Our target is TsaE, a tRNA threonylcarbamoyladenosine biosynthesis protein from Bacteroidota: MEILVNSLSELESCIPRVLEALAGRRKIALYGDMGAGKTTFVKAFCKYLGVKGTTASPTFSLVNQYNYGEKNGNTALFYHLDLYRLKNLQEALDIGIEDLLYDQWYCVIEWPQVVEVLLPQDAAKIQIEITGETSRHILIL

We start from this 89-residue minibinder: SIFEERYKVFKIVIERQVKKGASEERLEDIYRSFEHNFKEALERWLRKRAKGELEPGEMVSEEEMKESYIKYAEIMKEYYERVIKERRQ

The two are predicted to dock like this:
Amino acid sequence: MEILVNSLSELESCIPRVLEALAGRRKIALYGDMGAGKTTFVKAFCKYLGVKGTTASPTFSLVNQYNYGEKNGNTALFYHLDLYRLKNLQEALDIGIEDLLYDQWYCVIEWPQVVEVLLPQDAAKIQIEITGETSRHILIL
Amino acid sequence: SIFEERYKVFKIVIERQVKKGASEERLEDIYRSFEHNFKEALERWLRKRAKGELEPGEMVSEEEMKESYIKYAEIMKEYYERVIKERRQ
């Protein structure tokens, strides 16, 4: 599935289409070059889910945990991982990343290359490509 | 080989999940994910070989790569089946 967006407003309005394409998958490998808008995409995703508070940039933190309310009244967790600074697979194992990959919660992983061997088989892959100053091409696999 | 290294990672993950009391459903999800990962890695290697894009550390014969895949897929399956059998006792 491919989605073209030309603004932050369009990025936010496309999240329902992204969720439909995910088809219930909650483990998301997020690809894109530096400055592609990966963190902005995660913020839009969190906003749509009703995550409380301001999402922090993951460049200052490896693992960010957030809460939101589901329609059934349950509190759910959302994990946002930024692995840009991760040196090797052993560092990912040291933090127990596999627990986040096989639980029931959202886990969105920026810079997922070093942990690709650990991804669940049904993990979604999202690629964000820069197509202009304010435009992006979002590919969902 | 890449399959031997990935099998070692699989064992680490399974052992840790068993120790934490993970359900058989979670353990099977992990096994199927690594099984898929093995197949995907072989397919990626074959595509790179066909395009002449293999890196020096990846330069082995197609036969050798396929034999390594088969060997470690079997070893991983046998290990996993033993883990499940011992856990059900």

The site offers hydrophobic side chains at Leu89, Leu93 and Val117, acids at Glu98 and Asp99, the ring of Tyr102, and a loop around Pro120 and Gln121. The binder meets it with its first two helices. Every structure and every change in binding we discuss is computed, and none is measured. Each candidate makes one or two swaps in the baseline, our best design so far, and is compared with it.

## Candidate 1: H36L

We begin in the binder's second helix, where His36 rests against target Gln121. With H36L, predicted affinity falls sharply. Leucine still touches Gln121, so the contacts don't explain the loss, though a polar ring may suit that amide better than a hydrocarbon does. We keep histidine.

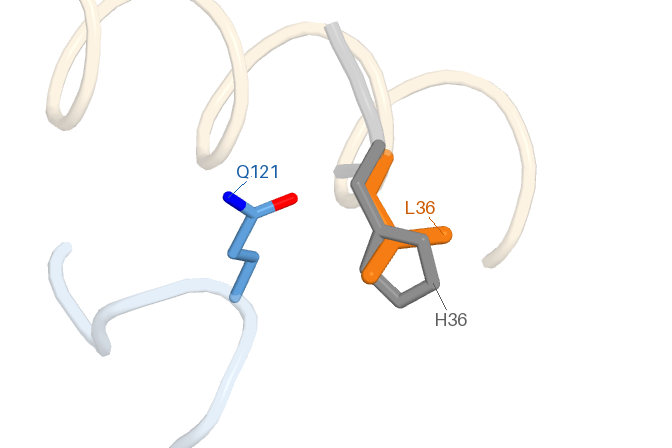
H36L beside target Gln121, with the old side chain gray, the new one orange and the target blue. Here and below, any dashes link polar atoms that lie close in one sampled model; the text goes by what most predictions agree on, which may be fewer bonds.

## Candidate 2: R32Q

One turn earlier, R32Q replaces an arginine that only grazes target Gln121. The prediction is about the same, and the baseline stays. Glutamine makes an equally faint contact, suggesting that the charge contributes little.

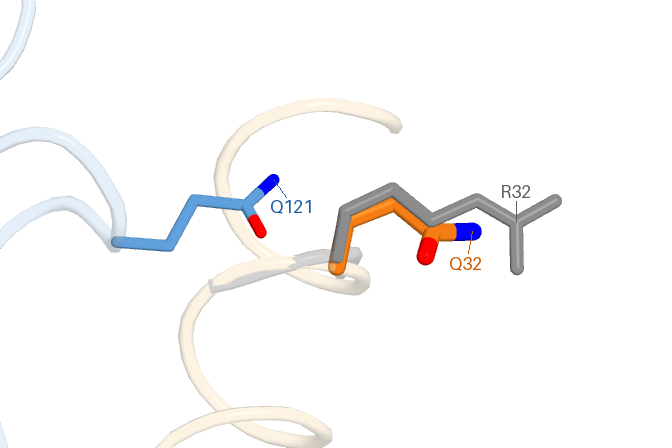
R32Q beside target Gln121.

## Candidate 3: S33T

Binder Ser33 hydrogen-bonds to target Tyr102 and the Gln121 backbone, while nestling against Pro120 and Gln121. S33T adds a methyl group. The predicted loss is large, so serine stays. The binder can no longer be placed reliably; perhaps a branched side chain has no room here.

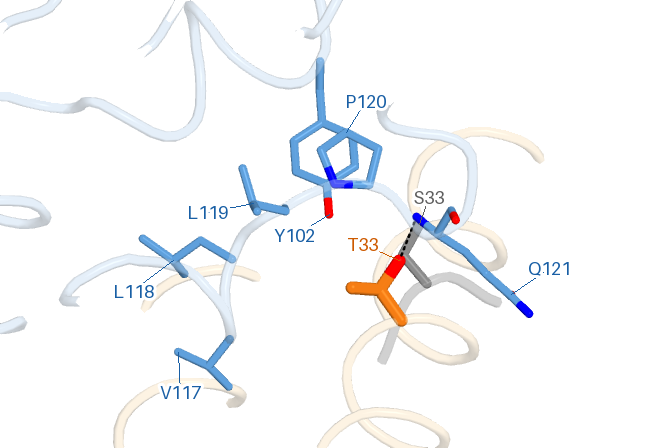
S33T among target Tyr102 and residues Val117 through Gln121.

## Candidate 4: D29H

Also in the second helix, Asp29 lies against target Tyr102. With D29H, the candidate is predicted to bind more tightly and becomes our baseline. Histidine keeps that contact and adds a hydrogen bond to target Asp122, while binder Val9 picks up target Leu93. Plausibly, Asp122 prefers a hydrogen-bonding partner to another negative charge.

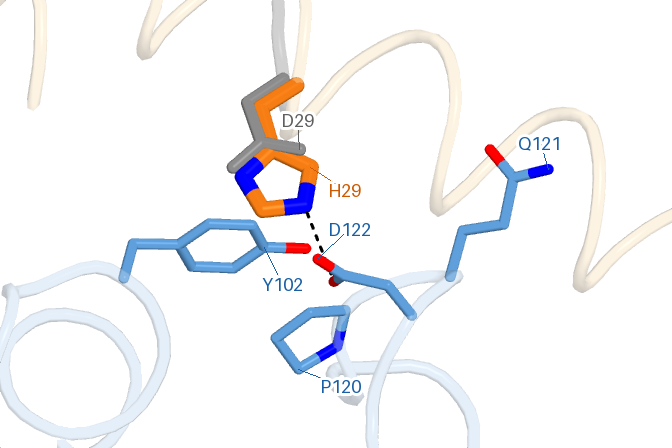
D29H with target Tyr102, Pro120, Gln121 and Asp122.

## Candidate 5: E5T

Now take the first helix, where E5T replaces a glutamate with no lasting target contact. Predicted affinity holds level, so we keep the baseline. Threonine finds no partner either, which probably explains the indifference.

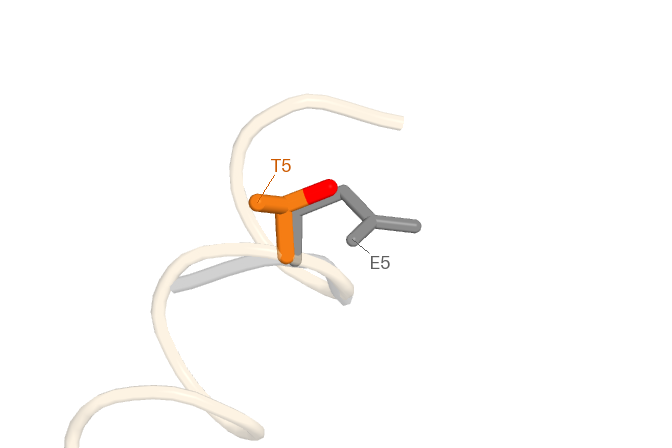
E5T, with no target residue near enough to draw.

## Candidate 6: R16Q and H36Q

Arg16, in the binder's first helix, hydrogen-bonds to the target's Leu93 backbone and forms a salt bridge with Glu98. We pair R16Q with H36Q, which changes the histidine beside target Gln121. The predicted effect is strongly negative, and we discard both.

Gln16 only brushes its former partners, although Gln36 still meets Gln121 and binder Ile12 gains contact with Leu93. Losing arginine's bonds probably hurts, but this pair alone cannot apportion the damage.

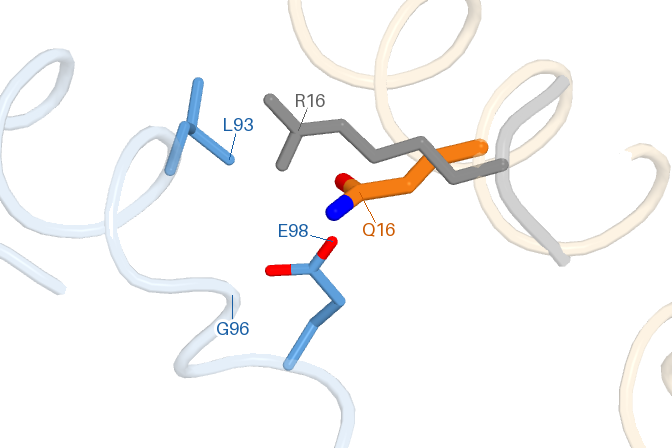
R16Q with target Leu93, Gly96 and Glu98.

## Candidate 7: R16Y and N37D

R16Y replaces the same arginine, while N37D changes a second-helix asparagine that hydrogen-bonds to the target backbone at Glu116, Val117 and Leu119. This candidate is far inferior by the score and is dropped. No dependable pose emerges. Tyrosine lacks arginine's charge, and aspartate cannot donate hydrogen bonds as asparagine does, so either swap could be responsible.

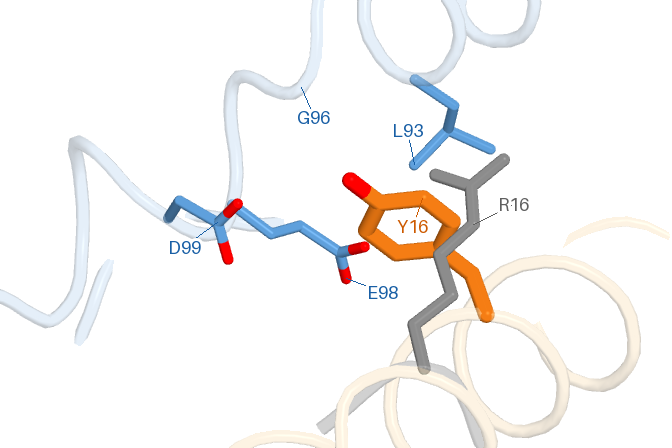
R16Y with target Leu93, Gly96, Glu98 and Asp99.

## Candidate 8: K8H

K8H changes a first-helix lysine that has no regular target partner. The predicted effect is neutral, and lysine stays. Histidine likewise makes no steady contact; binder Asn37 gains packing against target Val117, apparently to little effect.

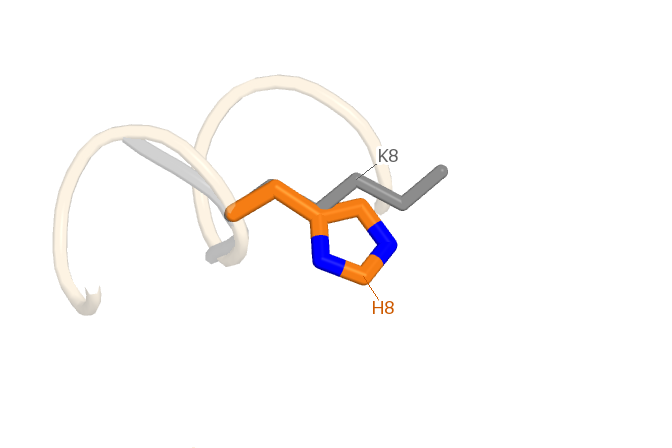
K8H, with no target residue within drawing range.

## Candidate 9: R16Q

What about R16Q alone, at the arginine bonded to target Leu93 and Glu98? Predicted affinity falls, and we retain arginine. Glutamine scarcely reaches Glu98, and binder Val9 loses Leu93. Arginine's reach and charge both seem useful. The loss is milder than in candidate 6, suggesting that H36Q adds harm there.

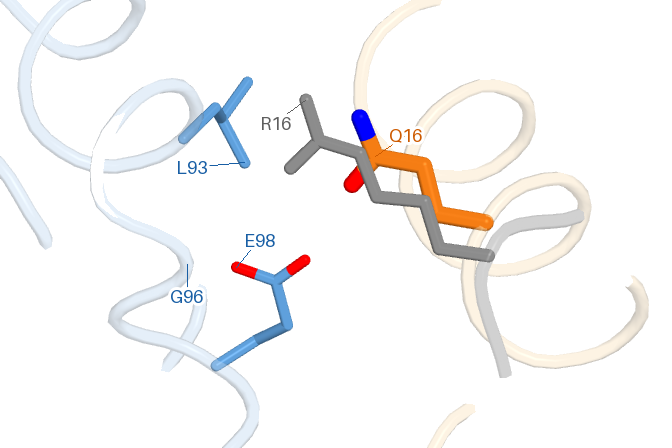
R16Q near target Leu93, Gly96 and Glu98.

## Candidate 10: S33A and N37Q

S33A removes the hydroxyl bonded to target Tyr102 and Gln121, and N37Q lengthens the side chain holding the backbone of Glu116, Val117 and Leu119. The pair is predicted to bind much more weakly, so neither is kept.

Ala33 touches only Pro120. Gln37 leans on Val117 but retains just the Glu116 hydrogen bond. A closely fitted polar network seems disrupted, though we cannot separate the swaps.

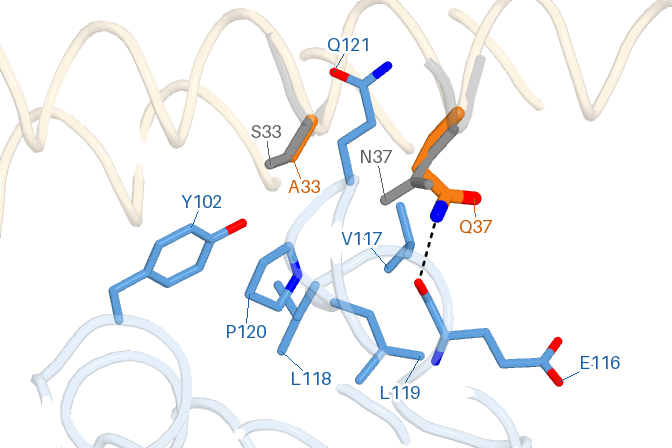
S33A and N37Q with target Tyr102 and residues Glu116 through Gln121.

## Candidate 11: F34A and R44Q

In the second helix, Phe34 sits against target Val117 and Leu118, and Arg44 skims Glu116. With F34A and R44Q, predicted affinity hardly moves, and the baseline stands. Neither new residue holds a target contact, and binder Asn37 loses its bond to target Leu119. The ring may be dispensable, but the contacts don't explain this tolerance.

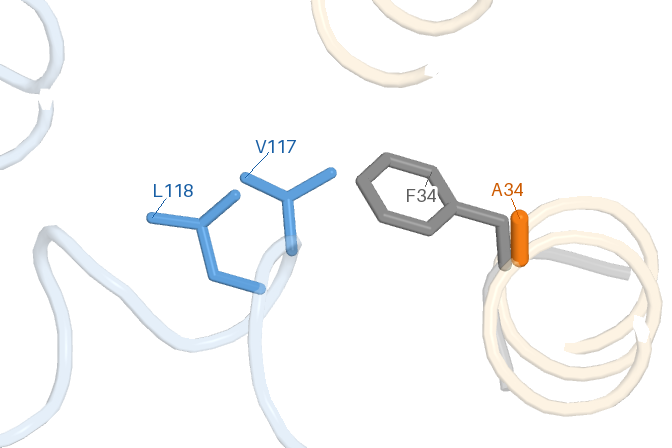
F34A with target Val117 and Leu118.

## Candidate 12: I2M and R44K

I2M changes a first-helix residue without steady target contact, and R44K changes the arginine skimming target Glu116. We get a predicted gain, and both swaps join His29 in the baseline. Met2 still has no partner, and Lys44 only grazes Glu116. The contacts offer no explanation, and neither swap can take sole credit.

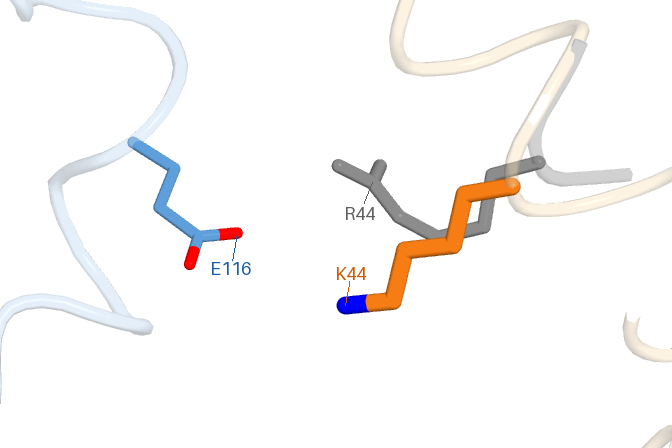
R44K beside target Glu116.

## Candidate 13: E43A and R87Y

E43A, in the second helix, and R87Y, in the third, remove charges that make no lasting target contact. The prediction is essentially unchanged, and we adopt neither. The replacements also stay unengaged, so these positions probably matter little to the interface.

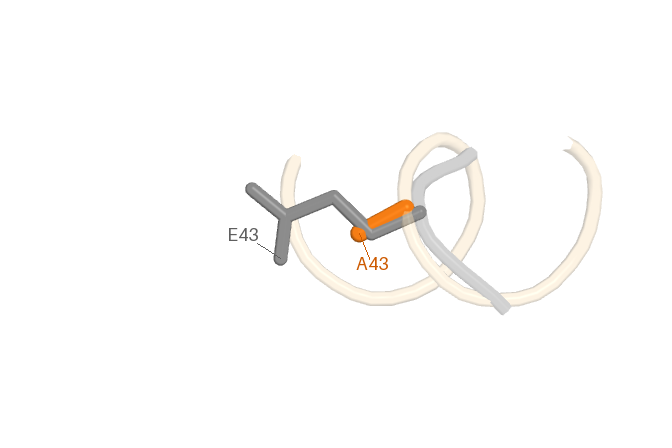
E43A, with no target residue close enough to show.

## Candidate 14: R26D

Arg26, in the second helix, lies along target Tyr102 and hydrogen-bonds to its backbone. R26D reverses the charge. The result is inferior by the score, so arginine stays. Aspartate loses hold of the target, although binder Asn37 gains packing on target Val117. A short acid presumably cannot replace a long hydrogen-bond donor, and nearby target Asp103 may repel it.

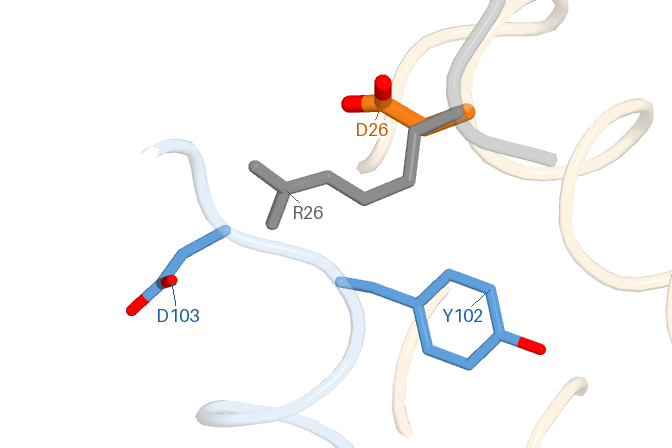
R26D with target Tyr102 and Asp103.

## Candidate 15: Y80F

Y80F takes the hydroxyl off a third-helix tyrosine that has no steady target partner. There is no appreciable predicted gain or loss, and we keep tyrosine. Phenylalanine is equally uninvolved, suggesting that the hydroxyl has little role in binding.

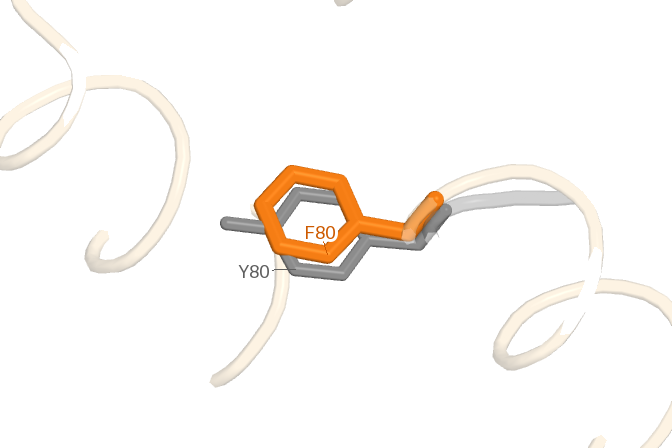
Y80F, with no target residue near enough to appear.

## Candidate 16: K20L and F34Y

Lys20, in the first helix, forms a salt bridge with target Asp99, while Phe34 meets target Val117 and Leu118. We make K20L and F34Y. Predicted affinity falls steeply, and the baseline stands.

Both new residues merely brush those partners. Binder Arg16 gains a salt bridge to Asp99 but loses the target's Leu93 backbone, and binder Asn37 loses its bonds to target Glu116 and Leu119. The missing charge, the added hydroxyl or both may unsettle the interface.

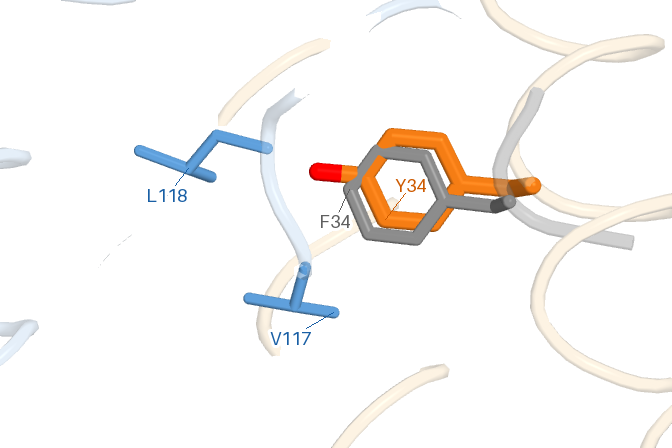
F34Y with target Val117 and Leu118.

## What the predictions favor

Our best design is candidate 12, carrying I2M, D29H and R44K. It is predicted to bind far more tightly than the start, with a confidently modelled interface.

Here is its sequence: SMFEERYKVFKIVIERQVKKGASEERLEHIYRSFEHNFKEALEKWLRKRAKGELEPGEMVSEEEMKESYIKYAEIMKEYYERVIKERRQ

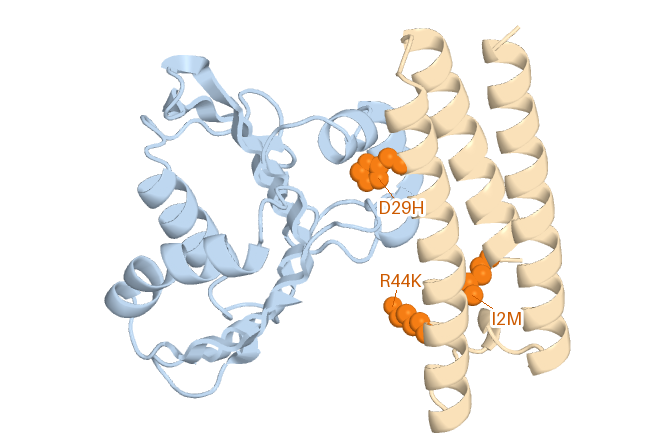
The final complex, with the target pale blue, the binder pale orange, and the I2M, D29H and R44K side chains as orange spheres.

So what does this target want? On the binder's first helix, the predictions favor long, positive side chains facing the target's acids: Arg16 at Glu98 and, less certainly, Lys20 at Asp99. Binder Arg6, Val9, Val13 and Gln17 also make contacts, as do Ile30 and Glu40 on the second helix, but these remain untested.

On that second helix, they favor well-fitted hydrogen-bonding groups: Arg26 for the target's Tyr102 backbone, His29 for Asp122, a small Ser33 between Tyr102 and the loop, and probably Asn37 for the backbone around Val117. Histidine is preferred at binder position 36, against target Gln121. Met2 and Lys44 are supported only as a pair.

The predictions argue against acids at binder positions 26 and 29, threonine at 33, leucine at 36, and glutamine at 16. Paired swaps also suggest caution about changing Lys20 or Asn37, or enlarging Phe34 to tyrosine, even though alanine there appears tolerated.